# Substitutions in a nanobody against an ArsR-type helix-turn-helix protein

The target is a bacterial HTH arsR-type domain-containing protein: MTIEQLAASDEQRVRIFKALADPTRLQIIRTLKGSRTELNCGEIGERCEASKSNASYHFRTLREAGLILVRKEAQTKYIQLHYETFDTYLPGFLDSL

The starting binder is a nanobody of 122 residues: EVQLLESGGGLVQPGGSLRLSCAASGFTFSRAALSWVRQAPGKGPEWVSGIQGRNDGTYYADSVKGRFTISRDNSKNTLYLQMNSLRAEDTAVYYCAKELHGFGADFGGAYRGQGTLVTVSS

The predicted pose of the binder on its target:
Amino acid sequence: MTIEQLAASDEQRVRIFKALADPTRLQIIRTLKGSRTELNCGEIGERCEASKSNASYHFRTLREAGLILVRKEAQTKYIQLHYETFDTYLPGFLDSL
Amino acid sequence: EVQLLESGGGLVQPGGSLRLSCAASGFTFSRAALSWVRQAPGKGPEWVSGIQGRNDGTYYADSVKGRFTISRDNSKNTLYLQMNSLRAEDTAVYYCAKELHGFGADFGGAYRGQGTLVTVSS
Repeated sequence: MTIEQLAASDEQRVRIFKALADPTRLQIIRTLKGSRTELNCGEIGERCEASKSNASYHFRTLREAGLILVRKEAQTKYIQLHYETFDTYLPGFLDSL
Repeated sequence: EVQLLESGGGLVQPGGSLRLSCAASGFTFSRAALSWVRQAPGKGPEWVSGIQGRNDGTYYADSVKGRFTISRDNSKNTLYLQMNSLRAEDTAVYYCAKELHGFGADFGGAYRGQGTLVTVSS
């Protein structure tokens, strides 16, 4: 692994840690953990007691860190965990949450 | 480098079936989020189906639910799309995609193959 590869990996790690350093975003991850189906944004917002104005910000932050996958269908957004990111950068984290 | 190679397309009658395959290399296949995305002539790309790494999670666009089945074989690094009850509107080039940020055209994978053409014609 080169110095450039290490720096790029650390940049991704920092992005992930910043995204996880928020109680609401951690609760979003818990809500999504173990779900066999995707959840719409409304369902997640209600379960996490997030205000509607803040929910979009939280989802964008998680998506940009590669922690969730977003699918749009018509006017509804569906969300699920991006397991590859957790398995690659945070092995064991989901089990501990 | 990520490589994705689709095959199995062809000409089929309405109501017929086809099975598409996607041979993958250059990444840990069992961990990846993978999709089928299609593009009909003169239209933008449309997400069809997705499967998540390490879980049983499969996902479908409403237009294909009940007719299409996504699956994969981790021992062969191959993604499949079984397409049944085909309709003329299913005519498109079908792409295999490795997803980075989401399922769907706006959030689709950064990596896709060259595609395989499916023509459904009476």

The site centres on the target's strand residues Leu69, Val70, Arg71, Gln80 and Leu81, and continues through His82 to a helix bearing Tyr83, Glu84 and Asp87. It offers exposed backbone, nonpolar surface and an acidic patch to the nanobody's binding loops, CDR1, CDR2 and CDR3. Numbering is sequential along each chain and follows no antibody scheme.

All structures and binding outcomes described here are computational estimates, and none has been measured. Each design is compared with the incumbent, the best design up to that point.

## Arg31→His

This CDR1 substitution has essentially no predicted effect, and the starting design remains the incumbent. Arg31 rests against the target's Glu84 and Asp87. Histidine keeps that packing and adds a hydrogen bond to Asp87, while the binder's Asp62 loses its backbone hydrogen bond to target Glu73. The gain and loss may offset each other.

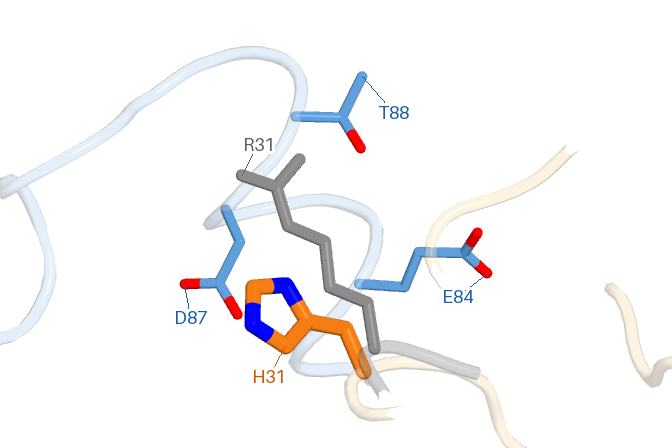
Arg31→His beside target Glu84, Asp87 and Thr88, with the old side chain gray, the new one orange and target residues blue. Throughout, dashed lines are the polar contacts of just the one model drawn; the text counts only contacts that most of the models share.

## Ala32→Tyr and Phe103→Ile

Together these substitutions make the nanobody far less likely to bind, by the model, and both are dropped. In the incumbent, Ala32 of CDR1 only grazes target Glu84, whereas Phe103 of CDR3 lies on target Leu69, Arg71 and Gln80 and pairs its backbone with Val70. The variant cannot be placed reliably, so crowding at position 32 cannot be distinguished from lost packing at 103.

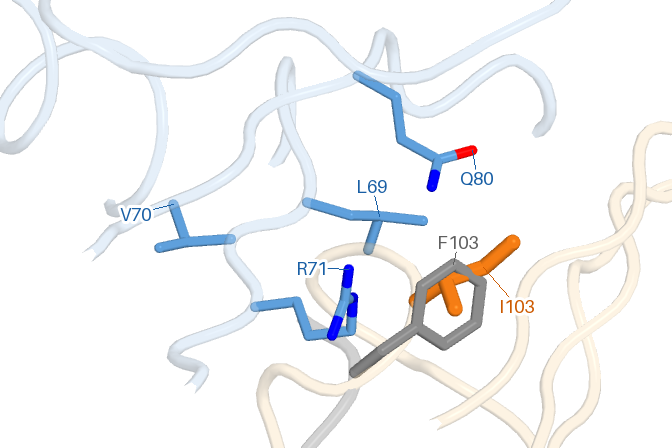
Phe103→Ile laid onto the incumbent's pose, with target Leu69, Val70, Arg71 and Gln80.

## Leu100→Arg and Phe103→Arg

The predicted effect of this pair is strongly negative, and the incumbent stands. Leu100 normally hydrogen-bonds through its backbone to target His82, while Phe103 covers the target's strands. No dependable pose emerges with the arginines. Long, charged side chains may suit this partly nonpolar surface poorly, although neither substitution can be blamed alone.

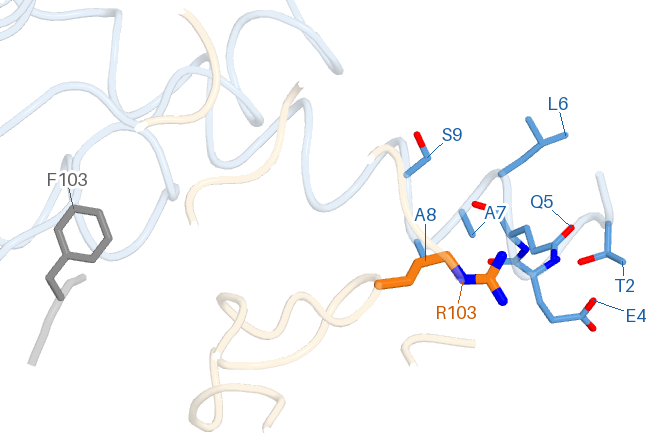
Phe103→Arg superimposed on the incumbent's pose, with target Thr2 and Glu4 through Ser9.

## Phe103→Leu

With leucine at position 103, the modelled interaction is about as strong as before, and the substitution is not kept. The pose shifts, and the residue leaves the target's strands for Arg15. The binder's His101 gains packing on target Thr85 but loses its hydrogen bond to the Arg63 backbone. An alternative arrangement apparently serves as well as having Phe103 on the strands.

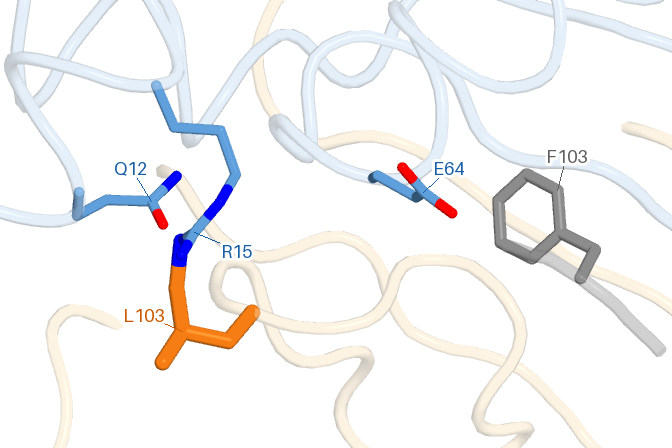
Phe103→Leu near target Gln12, Arg15 and Glu64, with the old binder laid onto the new pose.

## Leu100→Asp and Gly102→Tyr

This CDR3 pair is neutral in the prediction and is not carried forward. Leu100's backbone bond to target His82 disappears, as does Gly102's faint contact with target Leu69 and Val70, and neither new residue settles against the target. The binder's His101 picks up target Gly66, while its Tyr59 loses a hydrogen bond to target Gln80. In this background, positions 100 and 102 seem tolerant of very different side chains.

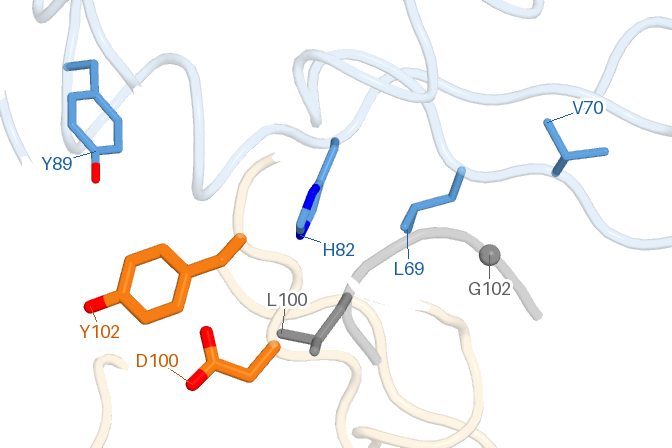
Leu100→Asp and Gly102→Tyr with target Leu69, Val70, His82 and Tyr89.

## Glu99→Pro

The modelled interaction gets stronger with proline at position 99, and this design becomes the incumbent. Glutamate scarcely reaches target His82, but the proline ring sits against both His82 and Leu69. Proline removes a charge and restricts the backbone, which may hold CDR3 in a shape that fits this patch.

The pose also shifts. The binder's His101 gives up the target's Arg63 backbone for Glu84 and Tyr89, and Phe103 moves to target Arg15. The binder's Phe107 now occupies the strand surface that Phe103 has left.

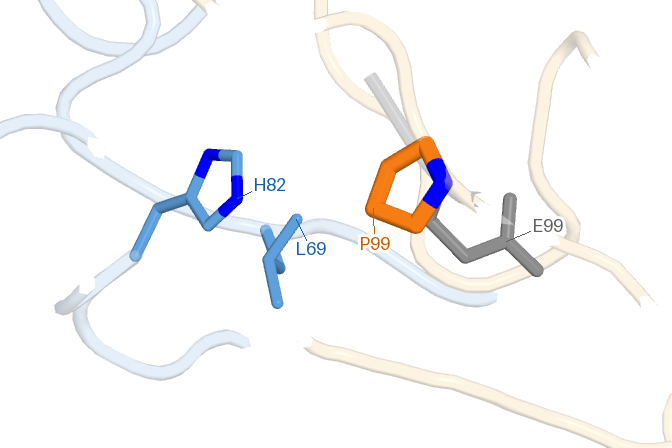
Glu99→Pro beside target Leu69 and His82.

## Gln52→Asn

Shortening this CDR2 side chain has a negative predicted effect, so glutamine stays. Gln52 hydrogen-bonds to target Gln80 and to the backbone of Leu81 and Tyr83, and it also packs against Leu69 and Tyr83. Asparagine merely brushes Gln80 and Tyr83. It carries the same amide on a chain one methylene shorter, which suggests that reach is what matters.

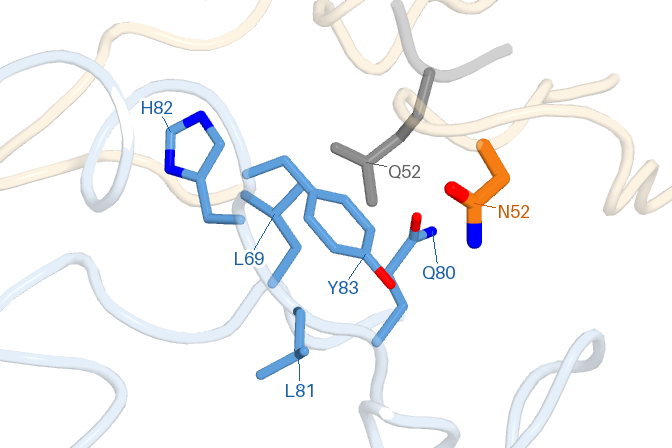
Gln52→Asn with target Leu69 and Gln80 through Tyr83.

## Pro99→Thr

Threonine at position 99 leaves the design less likely to bind, by the model, and proline is retained. Packing against target Leu69 and His82 dwindles to a light touch on Leu69. The pose shifts, with the binder's Phe103 returning to target Leu69 and Val70 and its His101 leaving target Glu84 and Tyr89. This partial reversion supports the inference that proline organizes the loop.

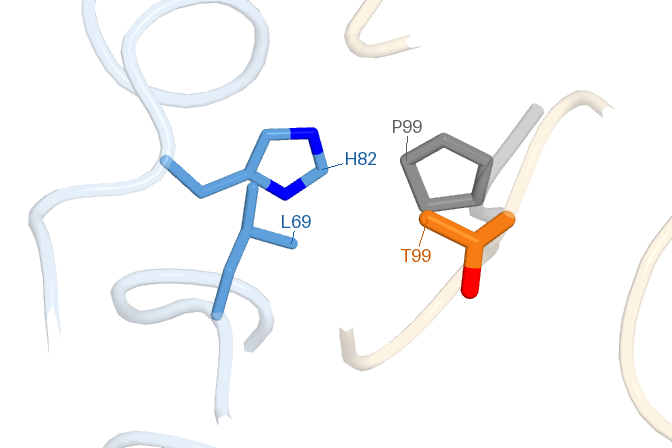
Pro99→Thr beside target Leu69 and His82.

## Arg54→Tyr

The modelled interaction gets weaker with this CDR2 substitution, which is set aside. Arg54 lies against target Tyr83 and forms salt bridges with Asp87 and Asp95. Tyrosine preserves the packing but has no charge to pair with the acids, and the binder's Gln52 also loses hydrogen bonds to target Gln80 and Leu81. A new bridge from binder Arg31 to target Asp87 apparently does not compensate.

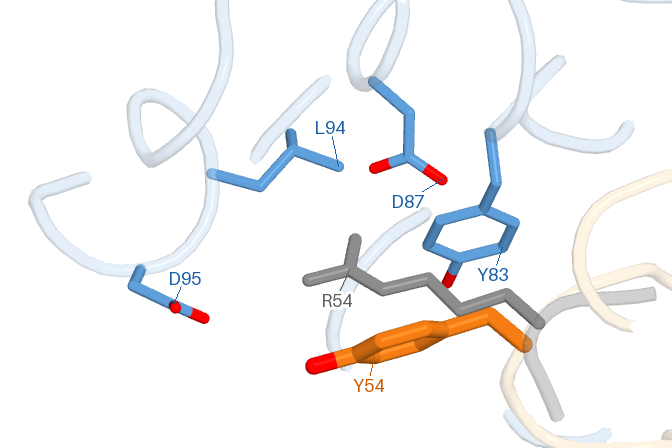
Arg54→Tyr with target Tyr83, Asp87, Leu94 and Asp95.

## Arg31→Lys

Exchanging one basic residue for another leaves the predicted interaction much the same, and the incumbent is unchanged. Arginine leans on target Asp87, whereas lysine only skims Glu84. Elsewhere, the binder's Phe103 gains contact with target Glu11. The packing at position 31 seems to contribute little.

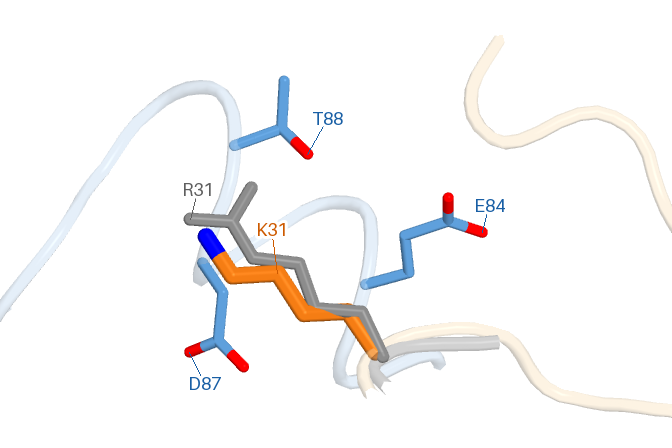
Arg31→Lys near target Glu84, Asp87 and Thr88.

## Arg54→Phe and Phe107→Asp

The combined predicted effect is negative, and neither substitution is kept. Phe54 still meets target Tyr83 but forfeits the salt bridges to Asp87 and Asp95. Phe107 covers target Leu69, Arg71 and Gln80 and bonds backbone to backbone with Val70, while Asp107 finds no lasting partner in the shifted pose. Either loss could matter, and the tyrosine variant already suggests a cost to removing the charge at position 54.

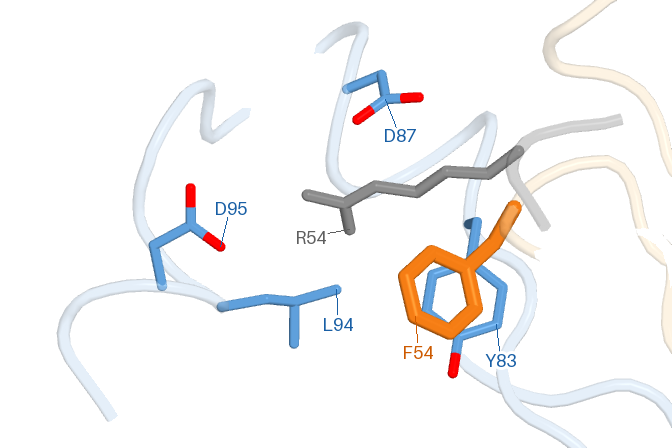
Arg54→Phe with target Tyr83, Asp87, Leu94 and Asp95.

## Tyr59→Leu

By the model, leucine at this CDR2 position makes binding less likely, so tyrosine remains. Tyr59 spans target Glu38 and Gln80, whereas leucine retains only Glu38. The longer, flat aromatic side chain probably bridges a gap that a branched aliphatic one cannot.

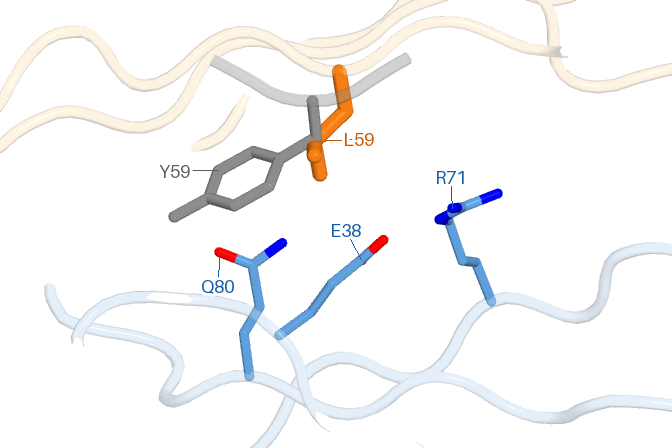
Tyr59→Leu beside target Glu38, Arg71 and Gln80.

## His101→Phe

This CDR3 substitution makes no appreciable difference to the modelled interaction and is not adopted. Phenylalanine keeps histidine's packing against target Glu84 and Tyr89 and adds Thr88. Histidine's polar ring atoms therefore appear dispensable, and the extra contact brings no evident benefit.

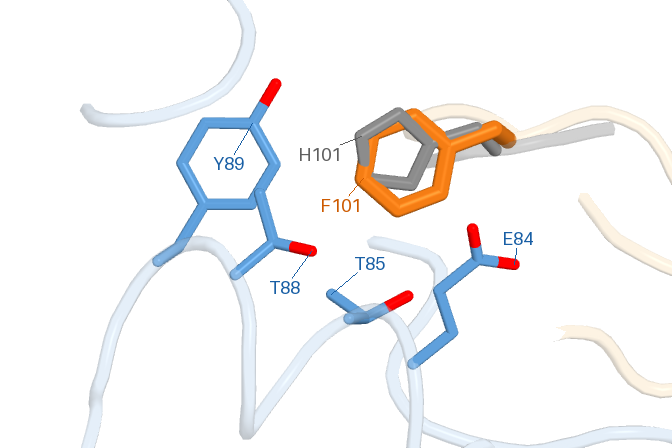
His101→Phe with target Glu84, Thr85, Thr88 and Tyr89.

## Phe103→Gln

Glutamine at position 103 has a positive predicted effect and joins Pro99 in the new incumbent. Phenylalanine rests on target Arg15, whereas glutamine makes only glancing contact with target Gln12, Arg15 and Arg63 through Gly66. The neighbouring binder residue, Gly102, gains a backbone hydrogen bond to target Thr85. With position 103 off the strands, a flexible polar side chain may let the loop settle, although its own contacts do not explain the gain.

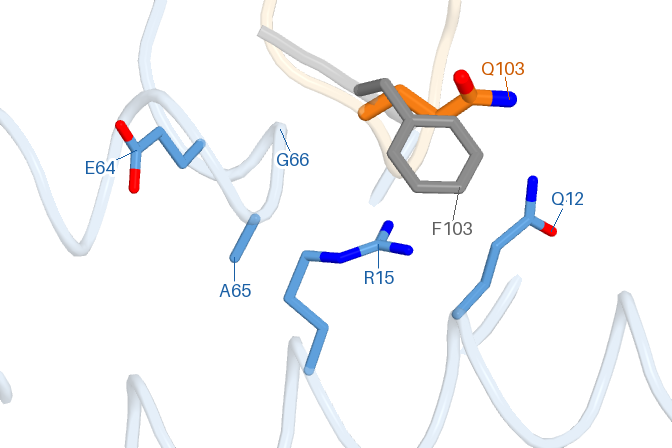
Phe103→Gln near target Gln12, Arg15, Glu64, Ala65 and Gly66.

## Arg31→Lys with Gln103 present

In this background, the lysine design is about as likely to bind as the incumbent, by the model, and arginine stays. Packing on target Asp87 again gives way to a marginal contact with Glu84. Arginine, lysine and histidine all seem acceptable at this position.

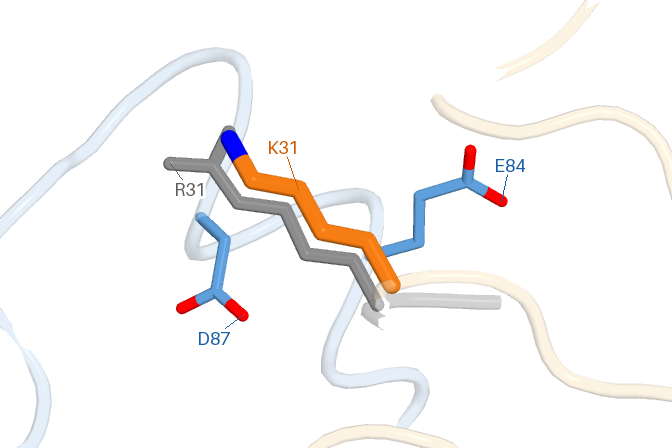
Arg31→Lys beside target Glu84 and Asp87.

## Pro99→Phe

The modelled interaction gets much weaker with phenylalanine at position 99, and the substitution is rejected. The new ring reaches target Leu69 but not His82. Further along CDR3, backbone hydrogen bonds from Gly104 to target Glu64 and from Phe107 to target Val70 are lost, although Gly102 gains one to target Gln12. Hydrophobicity alone seems insufficient: proline's advantage over glutamate, threonine and phenylalanine points to its compact shape and constrained backbone.

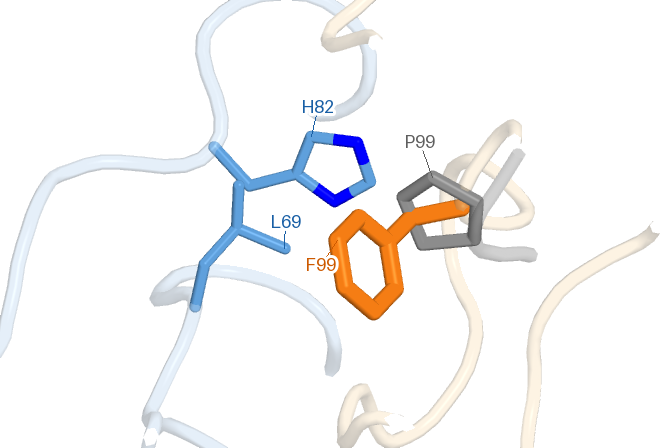
Pro99→Phe beside target Leu69 and His82.

## Tyr59→Leu with Gln103 present

Here the predicted effect of leucine is strongly negative, and the incumbent holds. Leucine touches target Thr37 and Glu38 but abandons Gln80. The losses spread: the binder's Gln52 no longer bonds to the target's Leu81 backbone, Asp62 loses packing on target Glu73, and Phe107 comes away from target Arg71. This wider loosening may explain why the penalty is larger than before.

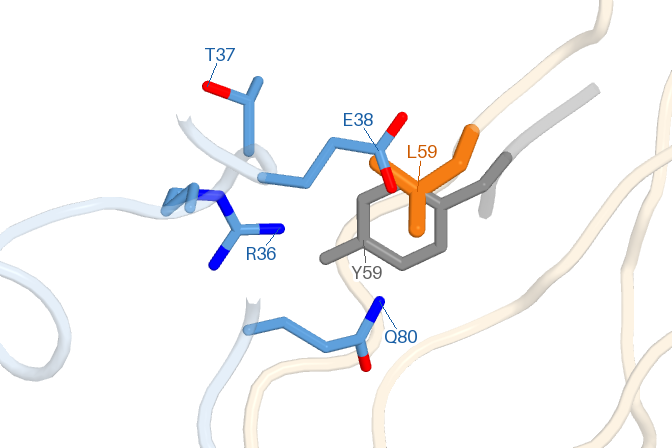
Tyr59→Leu with target Arg36, Thr37, Glu38 and Gln80.

## Ala32→Arg and Lys98→His

This design is far less likely to bind, by the model, and is discarded. In the incumbent, Lys98 of CDR3 forms a salt bridge with target Glu84, and Ala32 sits at the edge of the same residue. The variant yields no trustworthy pose. A shorter, mostly neutral histidine would probably lose the bridge, and arginine may crowd position 32, but the effects cannot be separated.

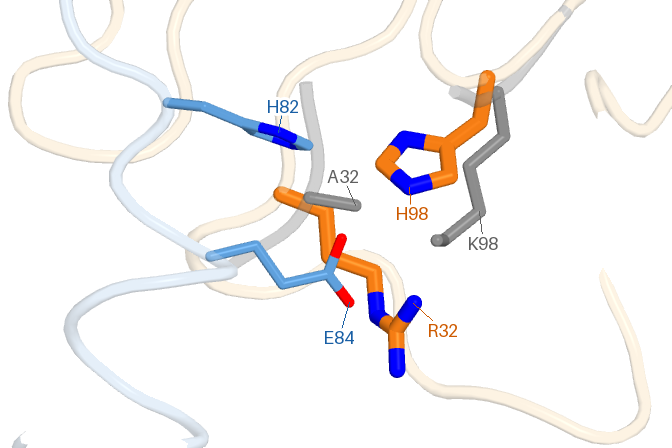
Lys98→His and Ala32→Arg laid onto the incumbent's pose, with target His82 and Glu84.

## Asn55→Thr and His101→Pro

With this pair the modelled interaction gets stronger, and both substitutions enter the incumbent. Asn55 in CDR2 hardly meets target Tyr83, whereas threonine packs against it. Pro101 keeps histidine's contact with target Glu84 but gives up Thr88 and Tyr89, and the binder's Gly104 loses its backbone bond to target Glu64. Closer packing on Tyr83, a stiffer CDR3, or both could account for the result, since neither substitution is examined alone.

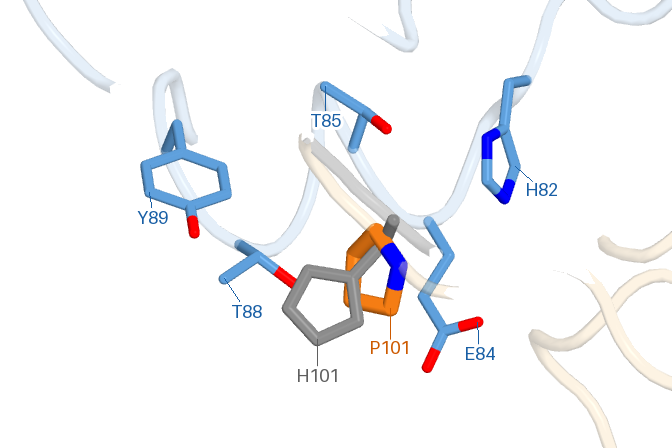
His101→Pro with target His82, Glu84, Thr85, Thr88 and Tyr89.

## Asn55→Thr, Glu99→Pro, His101→Pro and Phe103→Gln combined

The best design of the series carries these four substitutions and is far more likely to bind than the starting nanobody, by the model. Its interface is predicted with confidence.

Its sequence is: EVQLLESGGGLVQPGGSLRLSCAASGFTFSRAALSWVRQAPGKGPEWVSGIQGRTDGTYYADSVKGRFTISRDNSKNTLYLQMNSLRAEDTAVYYCAKPLPGQGADFGGAYRGQGTLVTVSS

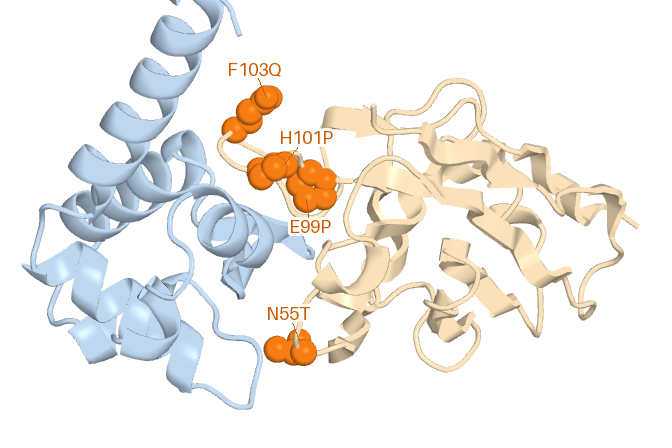
The final complex, with the target pale blue, the binder pale orange and the side chains that differ from the start as orange spheres.

## What the target wants from a binder

At the target's acidic patch, the predictions favor positive charge. The binder's Arg54 pairs with target Asp87 and Asp95, a role that aromatic residues do not fill. Lys98 pairs with target Glu84, although its contribution is not isolated. Arg31 bridges to target Asp87 in the final design, but the position tolerates lysine or histidine in earlier ones.

Along the target's strands and at its Tyr83, they favor reach and shape. Binder position 52 needs an amide long enough to bond with target Gln80 and the Leu81 backbone, and position 59 prefers a tyrosine spanning target Glu38 and Gln80. Proline at 99 fits against target Leu69 and His82, in a pose where the binder's Phe107 covers target Arg71 and Gln80 and pairs with the Val70 backbone. In that arrangement, glutamine is preferred to phenylalanine at 103, and Thr55 and Pro101 are favored as a pair.

The predictions argue against shortening the binder's Gln52, removing the charge of Arg54, putting leucine at 59 or replacing Pro99. Paired substitutions also suggest, less certainly, avoiding bulky residues at 32, histidine at 98, arginines at both 100 and 103, and aspartate at 107.